The starting design is a 66-residue helical minibinder that rests against a largely hydrophobic, arginine-fringed surface of a carboxymuconolactone decarboxylase-like domain-containing protein from Alcanivoracaceae. Every structure and binding outcome here is a computed prediction, and none has been measured.

Target sequence: MNTDLLQPEGGWAGPAQARLEVPPPSQRGLLFRTASRVSHLFDRPELPAVFPLLHRNPRLFWGWLFFASRLMPWGRLAAPARELLILRTAWLCRSRYEWGQHVEIAERVGVADRDILAVTRGPEAFSNTTLRTLIQACDELHQADCLSDDTWRQLQVRHNDSQLLEIMMLVGHYRMLAGVLISCGLPLEARMEDNLKAFYARIRALIQTD

Starting design: MSATEELAELLMKEVDDDTKEEIKEIFKEVKNVPPGEKAIIRLIVDKAKEGESALDALGKVFVYAQ

This is the structural model for those sequences.
Amino acid sequence: MNTDLLQPEGGWAGPAQARLEVPPPSQRGLLFRTASRVSHLFDRPELPAVFPLLHRNPRLFWGWLFFASRLMPWGRLAAPARELLILRTAWLCRSRYEWGQHVEIAERVGVADRDILAVTRGPEAFSNTTLRTLIQACDELHQADCLSDDTWRQLQVRHNDSQLLEIMMLVGHYRMLAGVLISCGLPLEARMEDNLKAFYARIRALIQTD
Amino acid sequence: MSATEELAELLMKEVDDDTKEEIKEIFKEVKNVPPGEKAIIRLIVDKAKEGESALDALGKVFVYAQ
Repeated sequence: MNTDLLQPEGGWAGPAQARLEVPPPSQRGLLFRTASRVSHLFDRPELPAVFPLLHRNPRLFWGWLFFASRLMPWGRLAAPARELLILRTAWLCRSRYEWGQHVEIAERVGVADRDILAVTRGPEAFSNTTLRTLIQACDELHQADCLSDDTWRQLQVRHNDSQLLEIMMLVGHYRMLAGVLISCGLPLEARMEDNLKAFYARIRALIQTD
Repeated sequence: MSATEELAELLMKEVDDDTKEEIKEIFKEVKNVPPGEKAIIRLIVDKAKEGESALDALGKVFVYAQ
């Protein structure tokens, strides 16, 4: 039973049961084995399930991982802003896996609880104009697959052409990933479930003081 | 020196003796690394050459790039 304090309109998407089993990490691949051995040093005792899931297609997995790495961690957008874009995308797509994973990652990069809460409410919940415009861009790409002239000009205030492309590619990338995660019914890992519950406990206090 | 060998050396500088032996064993046992995986290894090594910890770069890829 889903007891999340916050849920997107229409609830979280996807089938009740996983359609593809998450296999154990490959013990034959160099990076999987090495990352698995050292993952506890990053407060992740197990690798996120998305990696072994997508590695069911190794040819596509390595190309995907390379592209994703160029968006984060080694993208040219500020990490907190990047997480807000991903969180809004996950929310609009109603992907609980992507939401839960990125609530935790957003915390790692210093996104405030108030800003994560604001993602669930939309652009109007952000007093910071730069952040509001990023969330508005997510909404426009979700609804229309096109940025309005006003949003485009507002993004240009703080972003060069390369960064504008990165914003659009990041949002599109995480929309694609959400579709895969939802369709596969990938469940959130127990450690991430605990983190999400702790986040909602903190959020409950914030909602009551507003 | 290959990117794979560079990665192993870089990681071994950052971990305890038990982990060093496990990394050595993993890198010794894996004889064929697919081209896509080699590209990730090169990316991590390049970040380490730019001053990032190789261990941190590896972890960031497998935590953040989702």

The binder's second helix lies along target L30, R33, T34 and R37. Its third covers target L31, W62, L65, F66 and W74, while the fourth sets binder F62 among target L31, F32, A35, L47, F51 and L65. A short C-terminal tail continues toward target I105. Each mutant is built on and compared with the reference, the best design so far, which at first is the starting design.

V63L lengthens a binder tail residue that touches target R44. With this edit, the binder is predicted to bind as before. The leucine keeps R44 and adds target F42, and binder E52 and F62 pick up contacts with target W74 and W62, respectively. This extra contact apparently adds little.

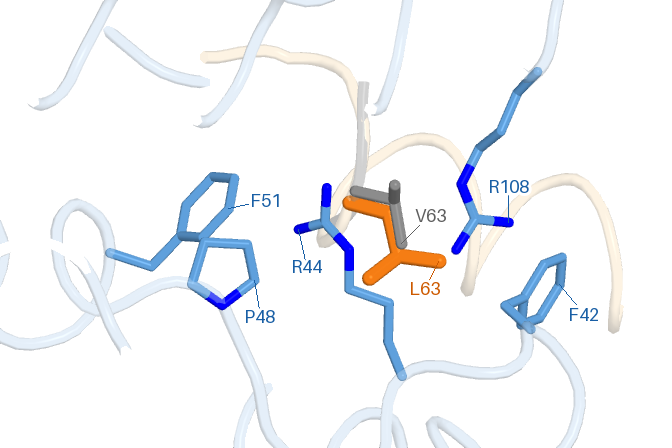
Close-up of V63L, with the old side chain in gray, the new one in orange, and target F42, R44, P48, F51 and R108 in blue. Dashes in these pictures mark polar contacts in a single prediction; the text follows the consensus of the predictions, so the two can differ.

F27V removes an aromatic ring in the binder's second helix that rests against target L30 and T34. If tested, this mutant is expected to come out level with the reference. The valine has no lasting contact, and target L30 also loses binder V30 but gains binder I26, which may partly compensate.

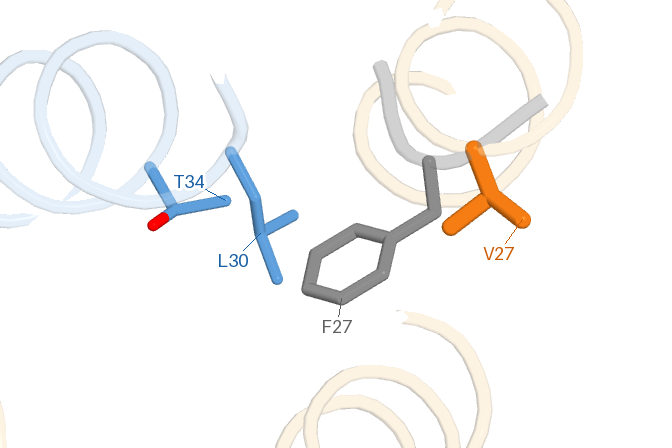
Close-up of F27V with target L30 and T34.

E37L replaces a glutamate in the binder's third helix that hydrogen-bonds to the backbone of target L30 and L31 and lies against L31 and W62. The modelled complex forms less readily than that of the reference. Leucine still touches L31 and W62, but its side chain cannot make the hydrogen bonds. Nearby, binder I26, F27 and I40 lose target R33, L30 and L31, respectively, although binder P34 and L58 gain contacts. Backbone NH groups at the start of a helix lack partners within it, so the glutamate probably caps this target helix and holds the neighboring contacts in register.

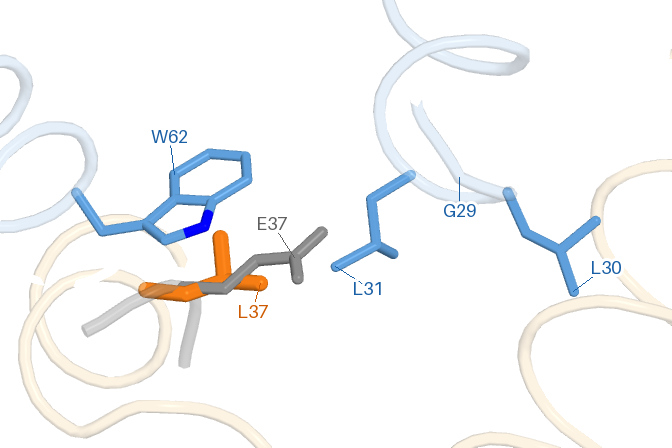
Close-up of E37L with target G29, L30, L31 and W62.

K47E reverses the charge of a binder lysine in the third helix that touches target W74 and sits near the positive target R70. For binding, the edit is predicted to be neutral. The glutamate keeps W74 and forms a salt bridge with R70. Water may screen these charges enough that turning repulsion into attraction gains little.

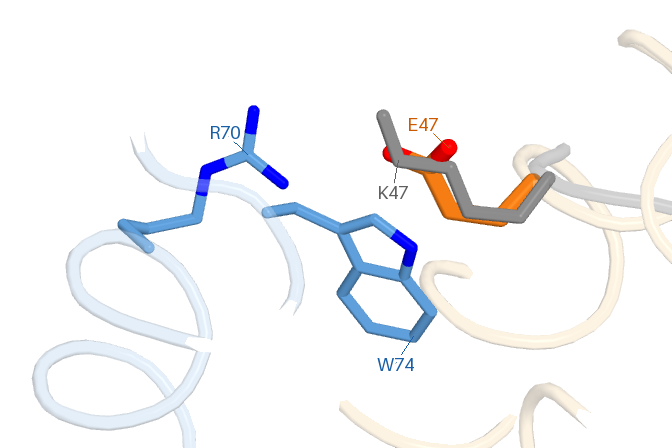
Close-up of K47E with target R70 and W74.

Y64D puts a small acid in the binder's tail, where tyrosine contacts target M72, P73, I105 and R108. The computed binding outlook is likely neutral. The aspartate retains M72 and forms a salt bridge with R108, giving up P73 and I105. The charge pair may offset the lost packing, or the ring may contribute little in the first place.

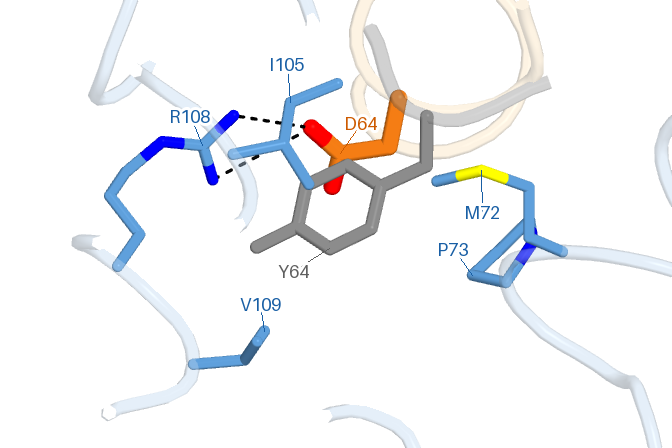
Close-up of Y64D with target M72, P73, I105, R108 and V109.

K47R swaps the binder lysine beside target W74 and R70 for another positive residue. The binder is expected to engage the target as readily as before. The arginine keeps W74, and the close approach of like charges disappears. Lysine, glutamate and arginine all touch W74 and fare alike, which suggests that charge matters little here.

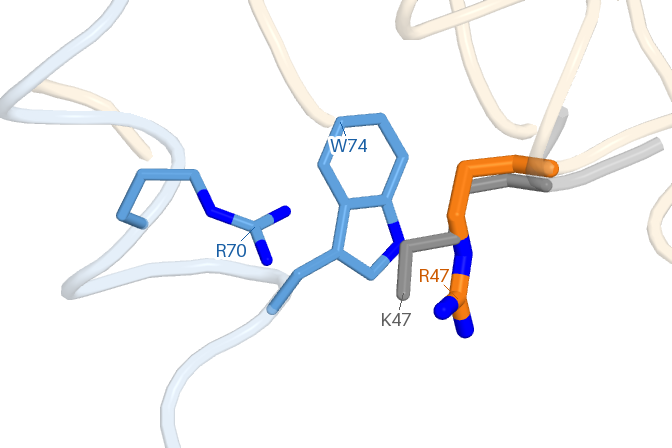
Close-up of K47R with target R70 and W74.

K60E reverses a charge in the binder's fourth helix, where the lysine leans on target P73. The prediction places this mutant level with the reference. Glutamate keeps the P73 contact, plausibly through the aliphatic stem both residues share. Elsewhere, binder E22 loses its salt bridge with target R37 at no evident cost.

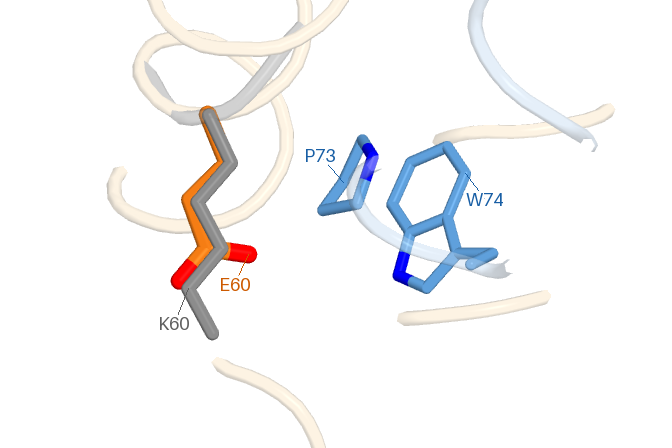
Close-up of K60E with target P73 and W74.

E22N takes the charge off the binder's second-helix glutamate that lies against target R37 and pairs with it. The mutant is modelled to associate as readily as the reference. Asparagine only grazes R37, so this salt bridge appears dispensable on its own.

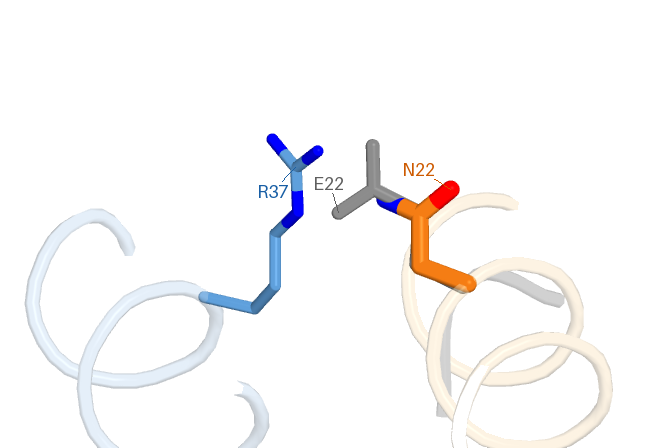
Close-up of E22N with target R37.

E29H changes another glutamate on that binder helix, the salt-bridge partner of target R33. Its predicted effect on binding is neutral. The histidine finds no stable partner on the target, suggesting that this charge pair also carries little of the load.

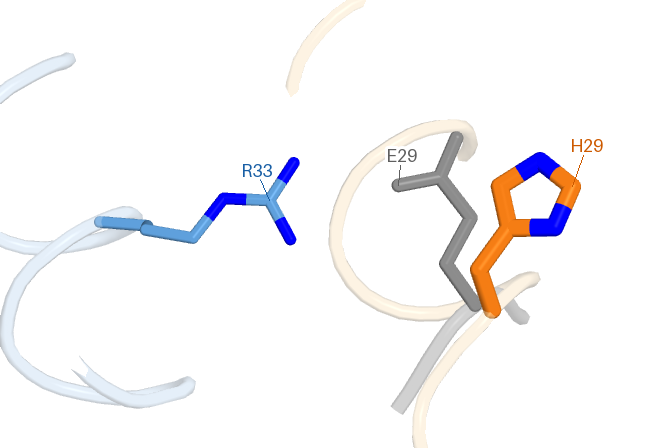
Close-up of E29H with target R33.

V30W places a bulky ring in the loop after the binder's second helix, where valine touches target L30. The predicted outlook for binding is about the same. The tryptophan makes no persistent contact with the target, so its large hydrophobic surface seems to go unused.

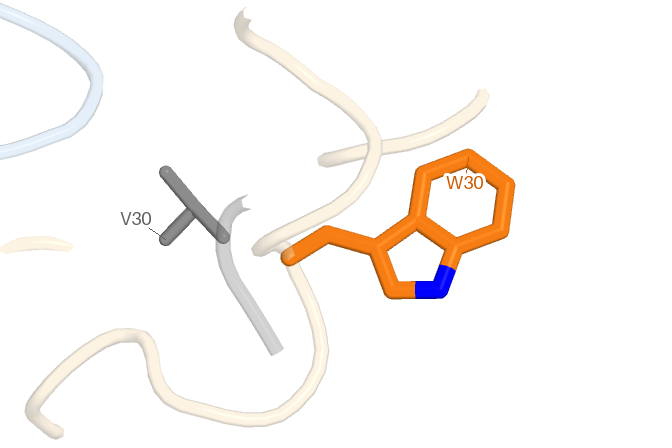
Close-up of V30W, with the old binder laid onto the new pose.

L58V shortens a residue in the binder's fourth helix that meets target T34 and A35. With it, the binder is predicted to bind much as before. Valine keeps A35 and loses T34, so a smaller hydrophobic group appears sufficient.

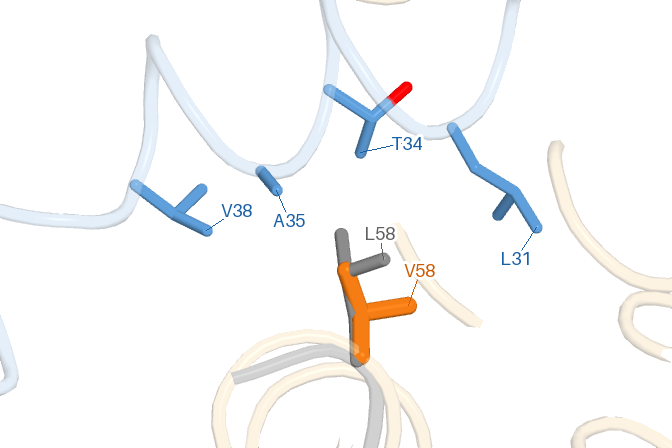
Close-up of L58V with target L31, T34, A35 and V38.

T4R alters the binder's first helix, where threonine only brushes target L30. In a test, the mutant would be expected to match the reference. The longer arginine reaches L30, and binder F62 gains target W62, but these additions seem too marginal to matter.

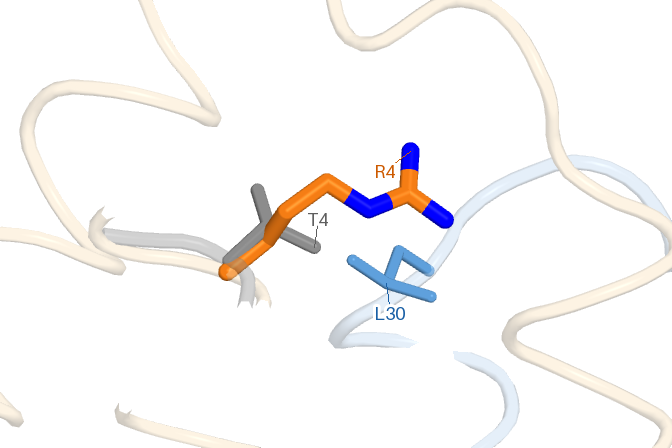
Close-up of T4R with target L30.

V30N puts a small polar residue in place of the binder loop valine that touches target L30. The mutant is predicted to associate more readily than the reference. Asparagine contacts both target G29 and L30, and binder I26 now reaches L30 too. Since tryptophan makes no steady contact from here, a compact polar side chain may fit better at the start of the target helix, though no new hydrogen bond appears to explain the gain. V30N is carried forward into the reference.

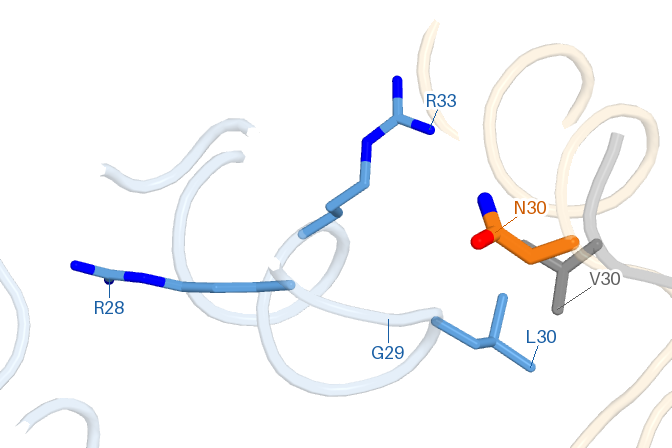
Close-up of V30N with target R28, G29, L30 and R33.

Y64L replaces the binder's tail tyrosine, which in the V30N reference touches target M72 and I105. For binding, the edit is computed to be beneficial. The leucine occupies a different site, among target S39, F42, E46 and L47, and its backbone hydrogen-bonds to that of target R44. Binder V63 gains a backbone hydrogen bond to R44 and contact with target F51 while giving up its packing against R44 and R108. Binder F62 adds target W62, and binder A65 leaves target A68. The likely cause is a reseated tail: leucine seems to suit a site along the target loop that neither tyrosine nor aspartate takes up, although aspartate is modelled only without V30N. The reference becomes V30N/Y64L.

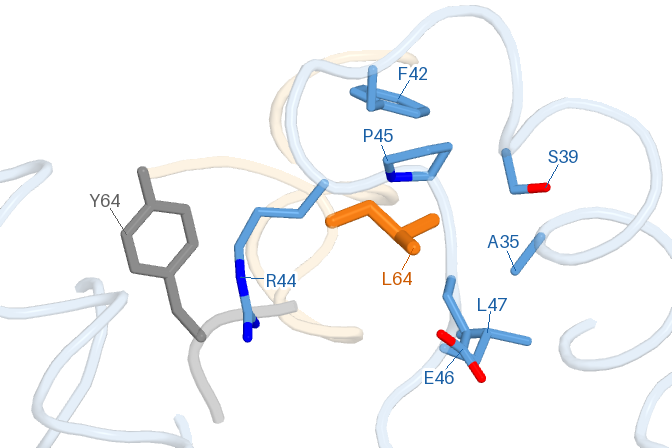
Close-up of Y64L, with the old binder laid onto the new pose, showing target S39, F42, R44, E46 and L47.

V63L is now made in the reseated binder tail, where valine contacts target P48, F51, M72 and I105 and has a backbone hydrogen bond to R44. The modelled binding outlook is likely neutral. Leucine keeps that bond, P48 and F51 but loses M72 and I105, and binder E37 loses its hydrogen bond to the target L30 backbone. In either tail arrangement, the longer side chain seems to offer no advantage.

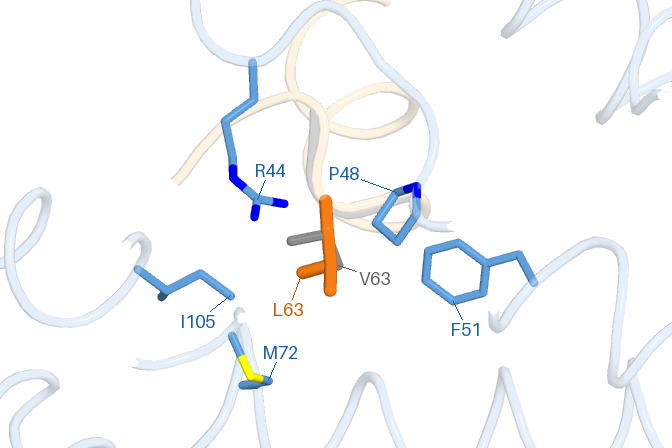
Close-up of V63L with target R44, P48, F51, M72 and I105.

I40L moves the branch point of a side chain in the binder's third helix that nestles among target L31, W62, L65 and F66. With this edit, the binder is predicted to bind less readily than the reference. Leucine touches the same residues, so the local contacts do not explain the loss. Farther away, binder V63 trades its backbone hydrogen bond to target R44 for simple contact, and binder Q66 loses target I105 and its hydrogen bond to R82. Binder L43 and L58 gain target R70 and T34, respectively. The altered shape may shift the binder enough to loosen its tail.

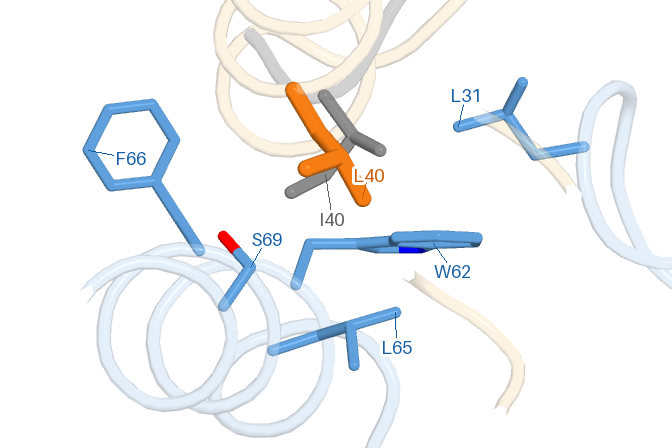
Close-up of I40L with target L31, W62, L65, F66 and S69.

The best design overall is V30N/Y64L. It is predicted to bind far better than the starting design, and its interface is modelled with confidence.

Final design: MSATEELAELLMKEVDDDTKEEIKEIFKENKNVPPGEKAIIRLIVDKAKEGESALDALGKVFVLAQ

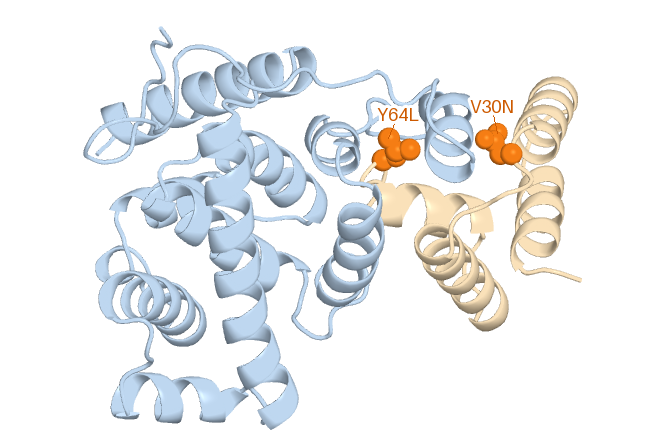
The whole final complex, with the target in pale blue, the binder in pale orange and the V30N/Y64L side chains as orange spheres.

Against this target, the predictions favor a hydrophobic center flanked by hydrogen bonds to the target backbone. Binder I40 and F62 form that center around target L31, W62 and L65, with binder L43, L55 and V61 extending it. Of these, only position 40 is probed, and it prefers isoleucine to leucine. On one flank, the favored binder residues are glutamate at 37, bonded to the backbone of target L30 and L31, and a compact asparagine at 30. On the other, they are leucine at 64, with the tail bonded to target R44, and either valine or leucine at 63.

Binder positions 4, 22, 27, 29, 47, 58 and 60 tolerate the single edits tried, and neither new salt bridges to the target's arginines nor extra bulk alone improves predicted binding. The changes to avoid are replacing the hydrogen-bonding side chain at binder position 37 with a hydrophobic one and reshaping binder I40, even by an edit that looks conservative.